Side-chain changes in a nanobody designed against an aldolase

The target was an aldolase from Pseudomonadota: MIENHALARIRAGGVALGLGVHHLRTAATGMLAEAAGVDWLFIDAEHGGFSEDQATQVAIAALPTRVTPIVRVCKGALDQAPRVLDNGAMGVVIPHIDTAEEARAVVEACKYPPLGHRSLGGPCAQAGYAALPAGELMAEMNKRLLTIVMIETPQAVENAEAIAAVPGIDCLMIGTSDLTAEMGIPGQIGHERVKAAYAAVIGACRKHGKITGMGGVYDEQNAPVYIGMGARLVLSGSDHALLMGALKARTGFLRSITV

The starting nanobody, numbered sequentially along its chain: QVQLVESGGGSVQAGGSLRLSCVASGDFGSIFTVGWFRQAPGKEREGVAALDLFEDKPYYADSVKGRFTVSLDNAKNTVYLQMNSLKPEDTALYYCAASKDEGSDWVDEKSYDYWGQGTQVTVSA

The two are predicted to dock like this:
């Protein structure tokens, strides 16, 4: 059985640092991320332009590394969630979950009985294609594979405790950029309403033994605040943004040289 | 190091327009965000507008939304603040600021690494 290294780090009291994968569609992605100190991949099949096959190829190739591959699927394509979980993903992110009813539908799709109704697909990469008894395989997958829902609206924040209470939800991940937009304060990630939302979600997760995740906060002013409050499954940025930033810095310097 | 120089300030009557310029020199390629701040007499400095240079995405304070427009001229390394329908309460010293950090809070002064000296805007009733 492949270890969920990101989950293990969080359970040991640490912070798991993730890379948003929008454009790196190569088998090398997990190896590159590992060398850079990344603990998990956020393979974005919603905004990253990945086909399901491309997402699972990147996920499978990451399994031998210490980097945990997690795939975000579209809300309207919940049927894709069990397919990526069958094919190498160590977790799935479902965006824009506002209610406990929506969260229960996610669990029904993503977890095996008795938690949900995910259908058993046979041997998988996460088990090394080992022939395990079905009951053992189902129980281990329910523990190791993360079912993550995104909290991106004021309604979702109001419902955070009800969502966190749903058996089989593992993580509430705050989509901070979208949350600020839904609040009518786009880009104000340090606003008191955003801090209050983080407090509410973290409190709900702590009460129900769930993980709090964070996306869209990378800066020196706010990241220490929200990580200090309790965010643990934390995005460090996206592949294309980090590459563009480094390229801009390098070309800016080289172009400034007088010839 | 990045140097920022504001220009285009001045006096106008209410309802008038001004365009502020922020000319950047040095390592401007490392900048993710350019912000405009203002400080009225006796008040604290406040965020007015910002432009995320990576996503080309503008942000505005509610008090200026629909009246002010921020834009970038890449060829000149210049960020503009077009101010239309000016009101007396827009009277302030206007500052250009730049941030190296992705995902920073655009209204937070602490997020900005480089600052200009400011340009005065005065709007008469």
């Amino acid at each position: 059985m492949i270890e969920n290294h990101a989950l293990a780090r969080i359970r040991a009291g640490g912070v798991a640092l993730g890379l948003g994968v929008h454009h790196l569609r190569t088998a090398a992605t997990g190896m590159l991320a590992e060398a850079a100190g990344v603990d998990w991949l956020f393979i974005d099949a919603e905004h990253g332009g990945f086909s399901e096959d491309q997402a699972t190829q990147v996920a499978i190739a990451a399994l031998p590394t210490r980097v945990t591959p997690i795939v975000r699927v579209c809300k309207g394509a919940l049927d894709q969630a069990p397919r990526v979980l069958d094919n190498g993903a160590m977790g799935v992110v479902i965006p824009h979950i506002d209610t406990a009813e929506e969260a229960r539908a996610v669990v029904e799709a993503c977890k095996y009985p008795p938690l949900g109704h995910r259908s058993l697909g046979g041997p998988c990469a996460q088990a090394g294609y080992a022939a395990l008894p079905a009951g053992e395989l189902m129980a281990e997958m329910n523990k190791r594979l993360l079912t993550i829902v995104m909290i991106e609206t004021p309604q979702a924040v109001e419902n955070a405790e009800a969502i966190a209470a749903v058996p089989g939800i593992d993580c509430l991940m705050i989509g901070t950029s979208d949350l600020t937009a839904e609040m009518g304060i786009p880009g104000q990630i340090g606003h008191e309403r955003v801090k209050a939302a983080y407090a509410a979600v973290i409190g709900a997760c702590r009460k129900h033994g769930k993980i709090t995740g964070m996306g869209g906060v990378y800066d020196e002013q706010n990241a220490p605040v929200y990580i200090g409050m309790g965010a643990r499954l934390v995005l460090s940025g996206s592949d294309h943004a980090l590459l563009m930033g480094a390229l801009k810095a390098r070309t800016g310097f080289l172009r400034s040289i007088t010839v | 190091q990045v140097q920022l120089v504001e220009s285009g300030g001045g006096s106008v009557q209410a309802g008038g327009s001004l365009r502020l310029s922020c000319v950047a020199s040095g390592d401007f390629g490392s900048i993710f965000t350019v912000g405009w701040f203002r400080q009225a007499p006796g008040k604290e400095r406040e965020g007015v507008a910002a432009l995320d240079l990576f996503e080309d995405k503008p942000y505005y304070a509610d008090s200026v939304k629909g009246r002010f427009t921020v834009s970038l001229d890449n060829a000149k390394n210049t960020v503009y603040l077009q101010m239309n329908s000016l009101k007396p309460e827009d009277t302030a010293l206007y500052y250009c600021a730049a941030s190296k950090d992705e995902g920073s809070d655009w209204v937070d002064e602490k997020s900005y690494d480089y600052w200009g000296q400011g340009t005065q805007v005065t709007v008469s009733a």

All structures were models, and computation, with no measurement, decided whether a change strengthened binding, weakened it or left it alone.

Let's begin with W106N, in the binder's CDR3. Trp106 lay against the target's Gly187 and hydrogen-bonded to the backbone of Pro186. The variant ranked worse, and the model could not place it reliably. Asparagine can also donate a hydrogen bond, but probably lacked the reach and broad face to cover this loop.

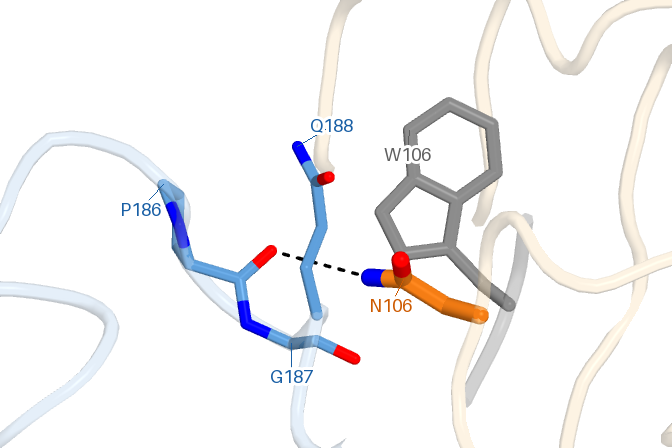
W106N beside the target's Pro186, Gly187 and Gln188, with the old side chain gray, the new one orange and target residues blue. Here and below, any dashes link polar atoms that lie close in one sampled model; the discussion ignores those that don't recur across predictions.

Back on the starting sequence came T33M + S111Y. Thr33, in CDR1, had no lasting contact with the target, while Ser111, in CDR3, grazed the target's Asp219 and Gln221. The pair was computed to be unfavorable, leaving the binder's position uncertain. Tyrosine may have crowded that loop, though either substitution could have been responsible.

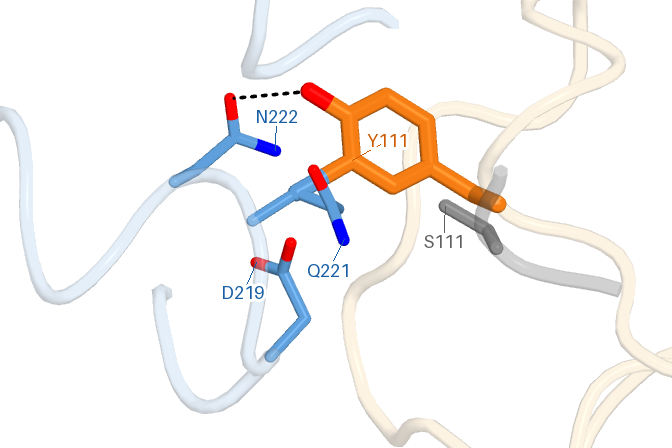
S111Y with the target's Asp219, Gln221 and Asn222.

Now consider D105N. The binder's Asp105, in CDR3, rested against the target's Gln188 and Ile189 and hydrogen-bonded to the backbone of Ile189 and Gly190. This variant was predicted to bind far more weakly, with no dependable placement. The two side chains are nearly the same shape, which suggests that the backbone NH groups needed a charged acceptor.

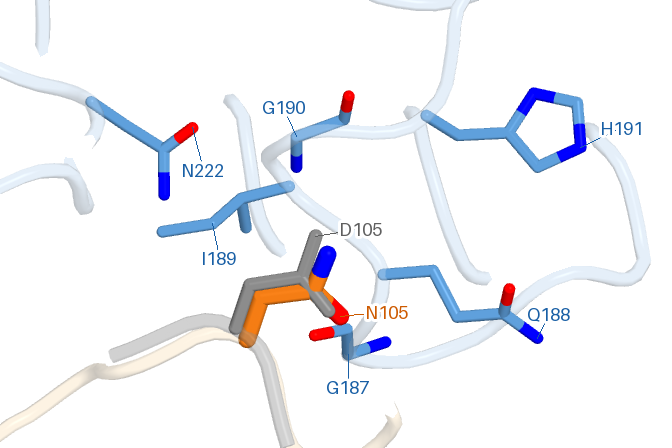
D105N at the target loop from Gly187 to His191, with Asn222.

Two residues along, V107I replaced a valine that leaned on the target's Gln188. It ranked better and became the parent sequence. Isoleucine kept that contact, and the binder's Ser104 now settled against the target's Asp219. The extra carbon plausibly improved the fit while preserving valine's branched shape.

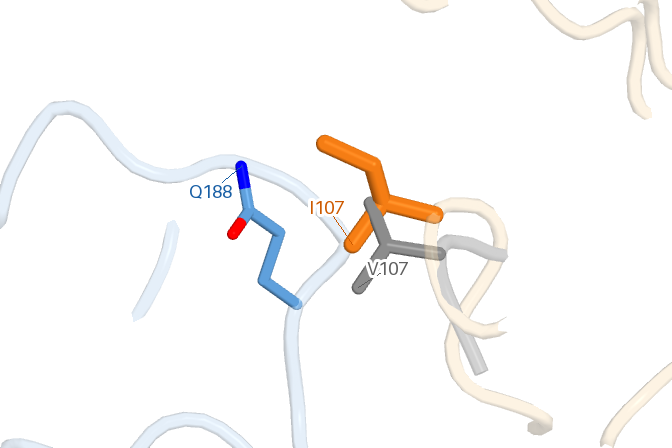
V107I next to the target's Gln188.

On that background came F54L + D101P + S111R. Phe54, in CDR2, sat on the target's helical residues His240, Ala241 and Met244. In CDR3, Asp101 had no consistent partner, and Ser111 only brushed the target's Gln221. The combination was computed to be strongly unfavorable, and no clear binding mode emerged. Proline might have distorted CDR3, or arginine might have been too large, but the three effects could not be separated.

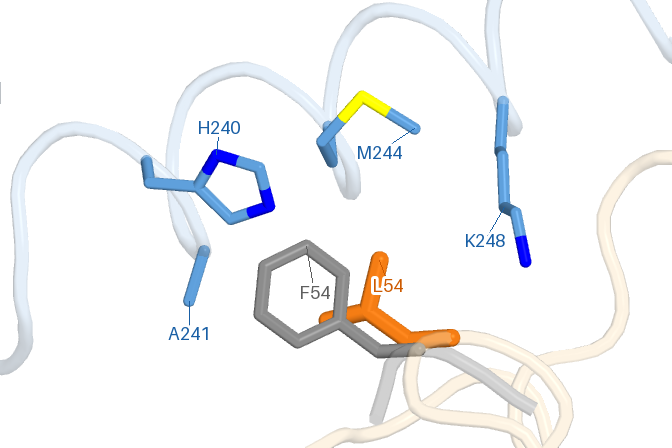
F54L with the target's His240, Ala241, Met244 and Lys248.

F54I changed that same helix-facing phenylalanine on its own. The variant was predicted to bind more tightly and was carried forward. Ile54 kept the target's Ala241 and Met244, gave up His240 and reached Lys248, while the binder's Gly29 gained a backbone-to-backbone hydrogen bond with the target's Ala249. A compact hydrophobic group apparently let the binder sit more snugly along the helix.

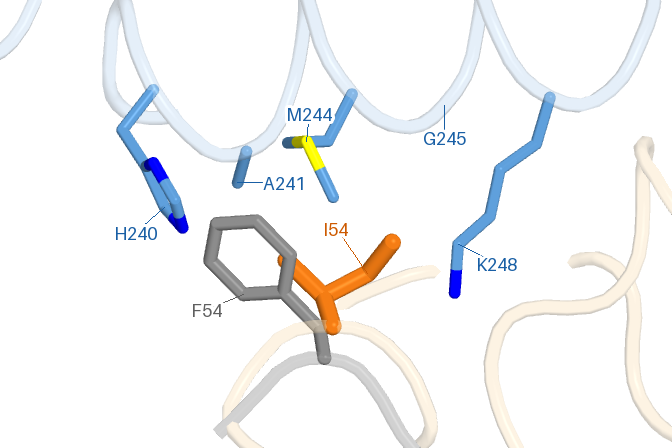
F54I against the target helix bearing His240, Ala241, Met244, Gly245 and Lys248.

With I107F we return to the isoleucine resting on the target's Gln188. This ranked far worse than the parent sequence, and its placement was unresolved. Taking valine, isoleucine and phenylalanine together, the site seemed to have room for a little more aliphatic bulk, but not for a rigid ring.

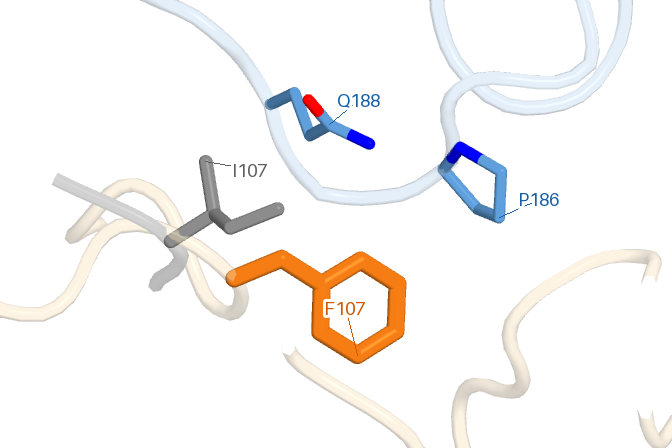
I107F near the target's Pro186 and Gln188.

Next door, W106F replaced the tryptophan, which now touched the target's Gly187 and Gln188 and still bonded to the Pro186 backbone. Predicted binding was much weaker, and the model found no convincing arrangement. Phenylalanine is aromatic but smaller, and has no ring NH. Alongside the asparagine result, this suggested that the site needed tryptophan's large surface and its donor together.

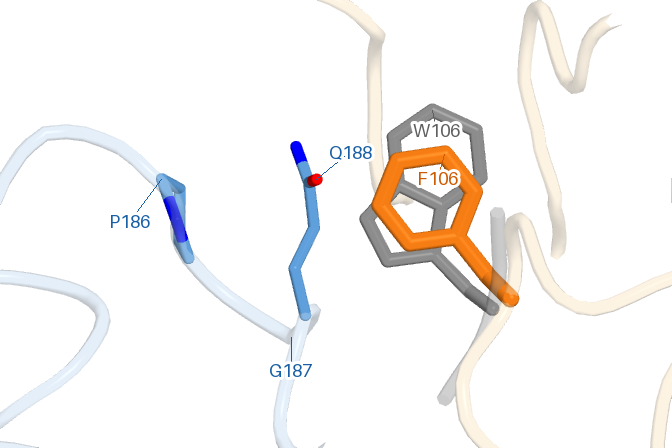
W106F with the target's Pro186, Gly187 and Gln188.

G29D + I54R + S104F involved all three CDRs. Gly29 had the backbone bond to the target's Ala249, Ile54 lay on its Ala241, Met244 and Lys248, and Ser104 touched its Asp219. The set was computed to be strongly unfavorable, without a trustworthy complex. Arginine put a positive charge near the target's lysine, and the other two added bulk where residues had been small. Any of these might have been the cause.

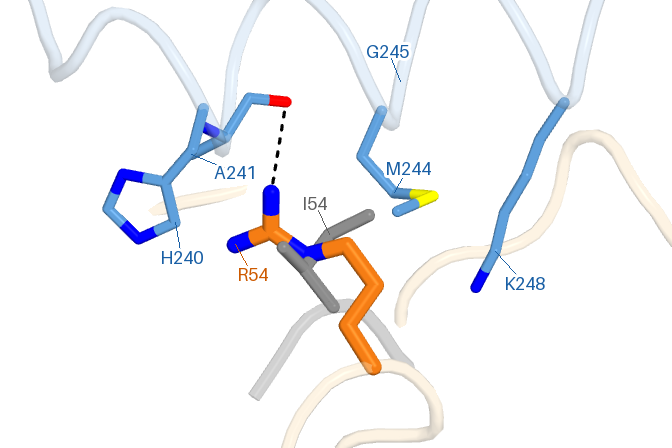
I54R with the target's His240, Ala241, Met244, Gly245 and Lys248.

Then came S111W, at the serine that skimmed the target's Gln221. It ranked far worse, and the binder could not be positioned with confidence. Since the earlier tyrosine and arginine variants had also lost ground, limited space was a reasonable inference, though only tryptophan was tested alone.

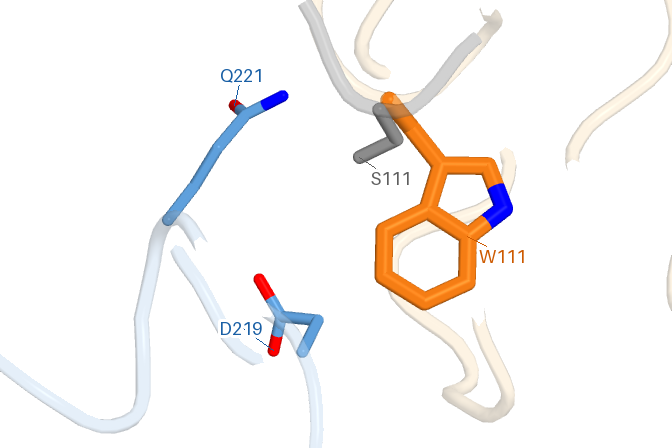
S111W beside the target's Asp219 and Gln221.

W106F + K110Q changed both the tryptophan on the target's Pro186 to Gln188 stretch and a CDR3 lysine lying against its Gln221. The pair was predicted to bind far more weakly, again with an uncertain orientation. W106F alone had done much the same, so this told us little about Gln110.

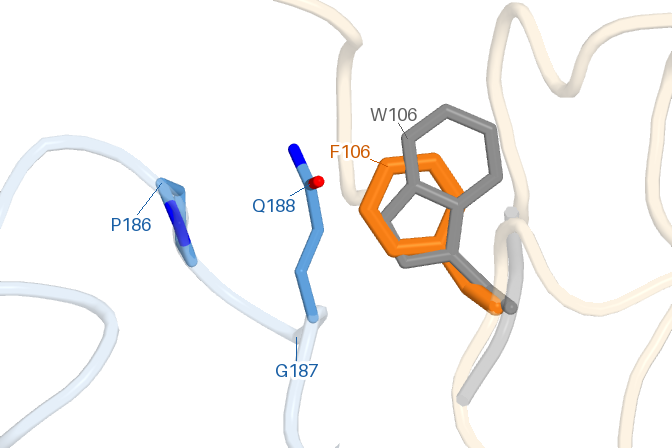
W106F, from the paired variant, with the target's Pro186, Gly187 and Gln188.

Staying in CDR3, take E102F + S104A. Glu102 had rested on the target's Tyr218, and Ser104 on its Asp219. The variant was computed to be favorable and became the parent sequence. Phe102 kept Tyr218, reached the target's Gly237, Ala241 and Leu242, and formed a backbone-to-backbone hydrogen bond with Asp219, which Ala104 only grazed. Elsewhere, the binder's Asp105 gained packing against Ile189, its Lys110 left Gln221, and its Asp101 approached the like-charged Asp219. A ring probably suited this largely nonpolar patch better than a carboxylate, although neither substitution was tested separately.

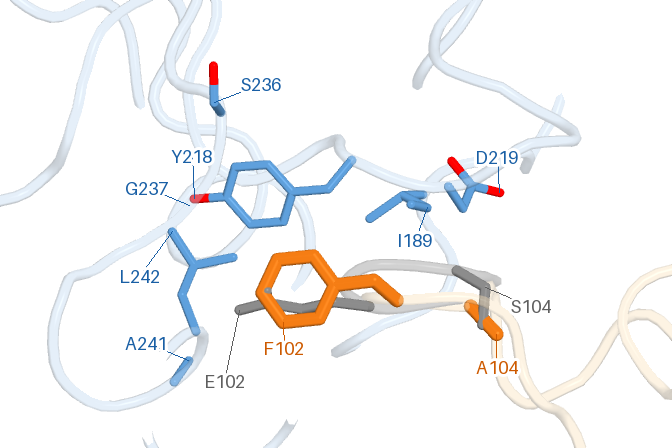
E102F + S104A among the target's Ile189, Tyr218, Asp219, Gly237, Ala241 and Leu242.

Between those two positions, G103R replaced a glycine that lightly touched the target's Ile189 and Asp219. It ranked worse. Arg103 lay against the target's Tyr218, but Phe102 lost its backbone bond to Asp219. Glycine may have allowed a loop shape that arginine disturbed.

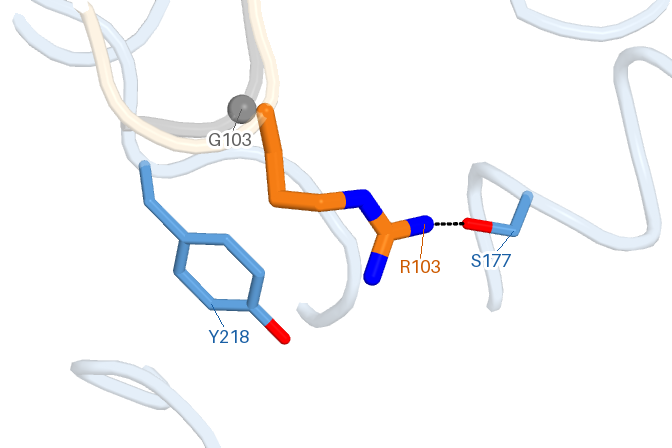
G103R with the target's Ser177 and Tyr218.

F32M + D108S + D113N was built with Gly103 back in place. Phe32, in CDR1, just reached the target's Gly245, and neither CDR3 aspartate had a stable contact. This variant was predicted to bind more tightly and was kept. Met32 still only brushed Gly245, and Asn113 had no regular partner, but Ser108 hydrogen-bonded to the target's Gln221. The binder's Asp105 traded its bond to the Ile189 backbone for one to the target's Asn222. The new bonds may have helped, as may removing negative charge from a loop facing the target's Asp219 and Glu220, but no single substitution could be credited.

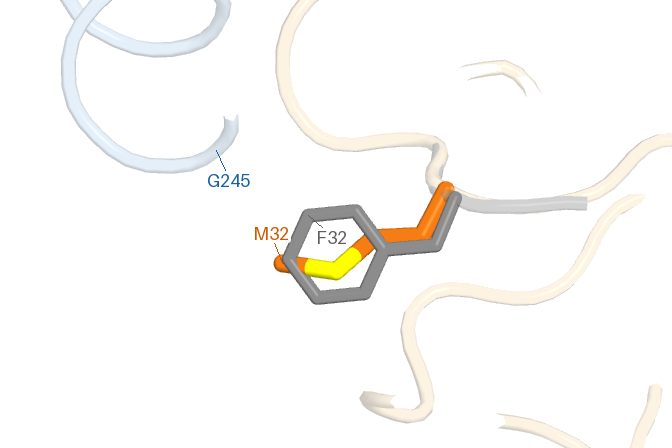
F32M beside the target's Gly245.

That was the best design overall. Carrying F32M + F54I + E102F + S104A + V107I + D108S + D113N, it ranked far better than the start and had a confidently predicted interface.

Its sequence: QVQLVESGGGSVQAGGSLRLSCVASGDFGSIMTVGWFRQAPGKEREGVAALDLIEDKPYYADSVKGRFTVSLDNAKNTVYLQMNSLKPEDTALYYCAASKDFGADWISEKSYNYWGQGTQVTVSA

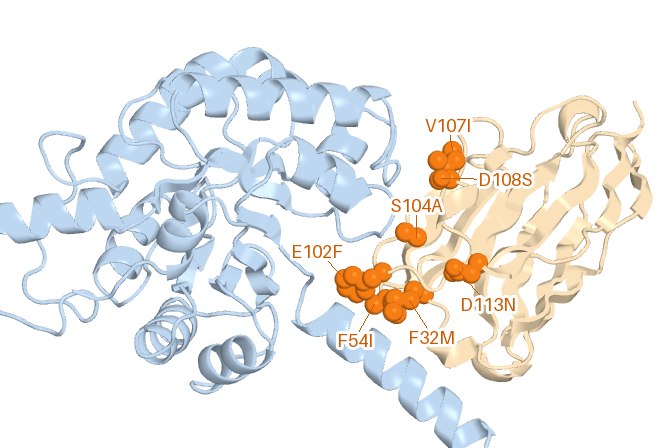
The final complex, with the target pale blue, the binder pale orange and side chains that differ from the start as orange spheres.

So what did this target want? Along its loop from Pro186 to Gly190, the predictions favored tryptophan at binder position 106, aspartate at 105 and isoleucine at 107, with the unchanged Tyr59 alongside. On its helix, they favored a compact hydrophobe, isoleucine, at binder position 54. With less certainty, since these arrived with other substitutions, they favored phenylalanine at 102, between the target's Tyr218 and that helix, and a small polar residue at 108 facing its Gln221.

The predictions argued against neutralizing the binder's Asp105, shrinking Trp106, putting a ring at 107, or placing large side chains at 103 and 111. Even a conservative-looking swap could be costly where a side chain bonded to the target's backbone.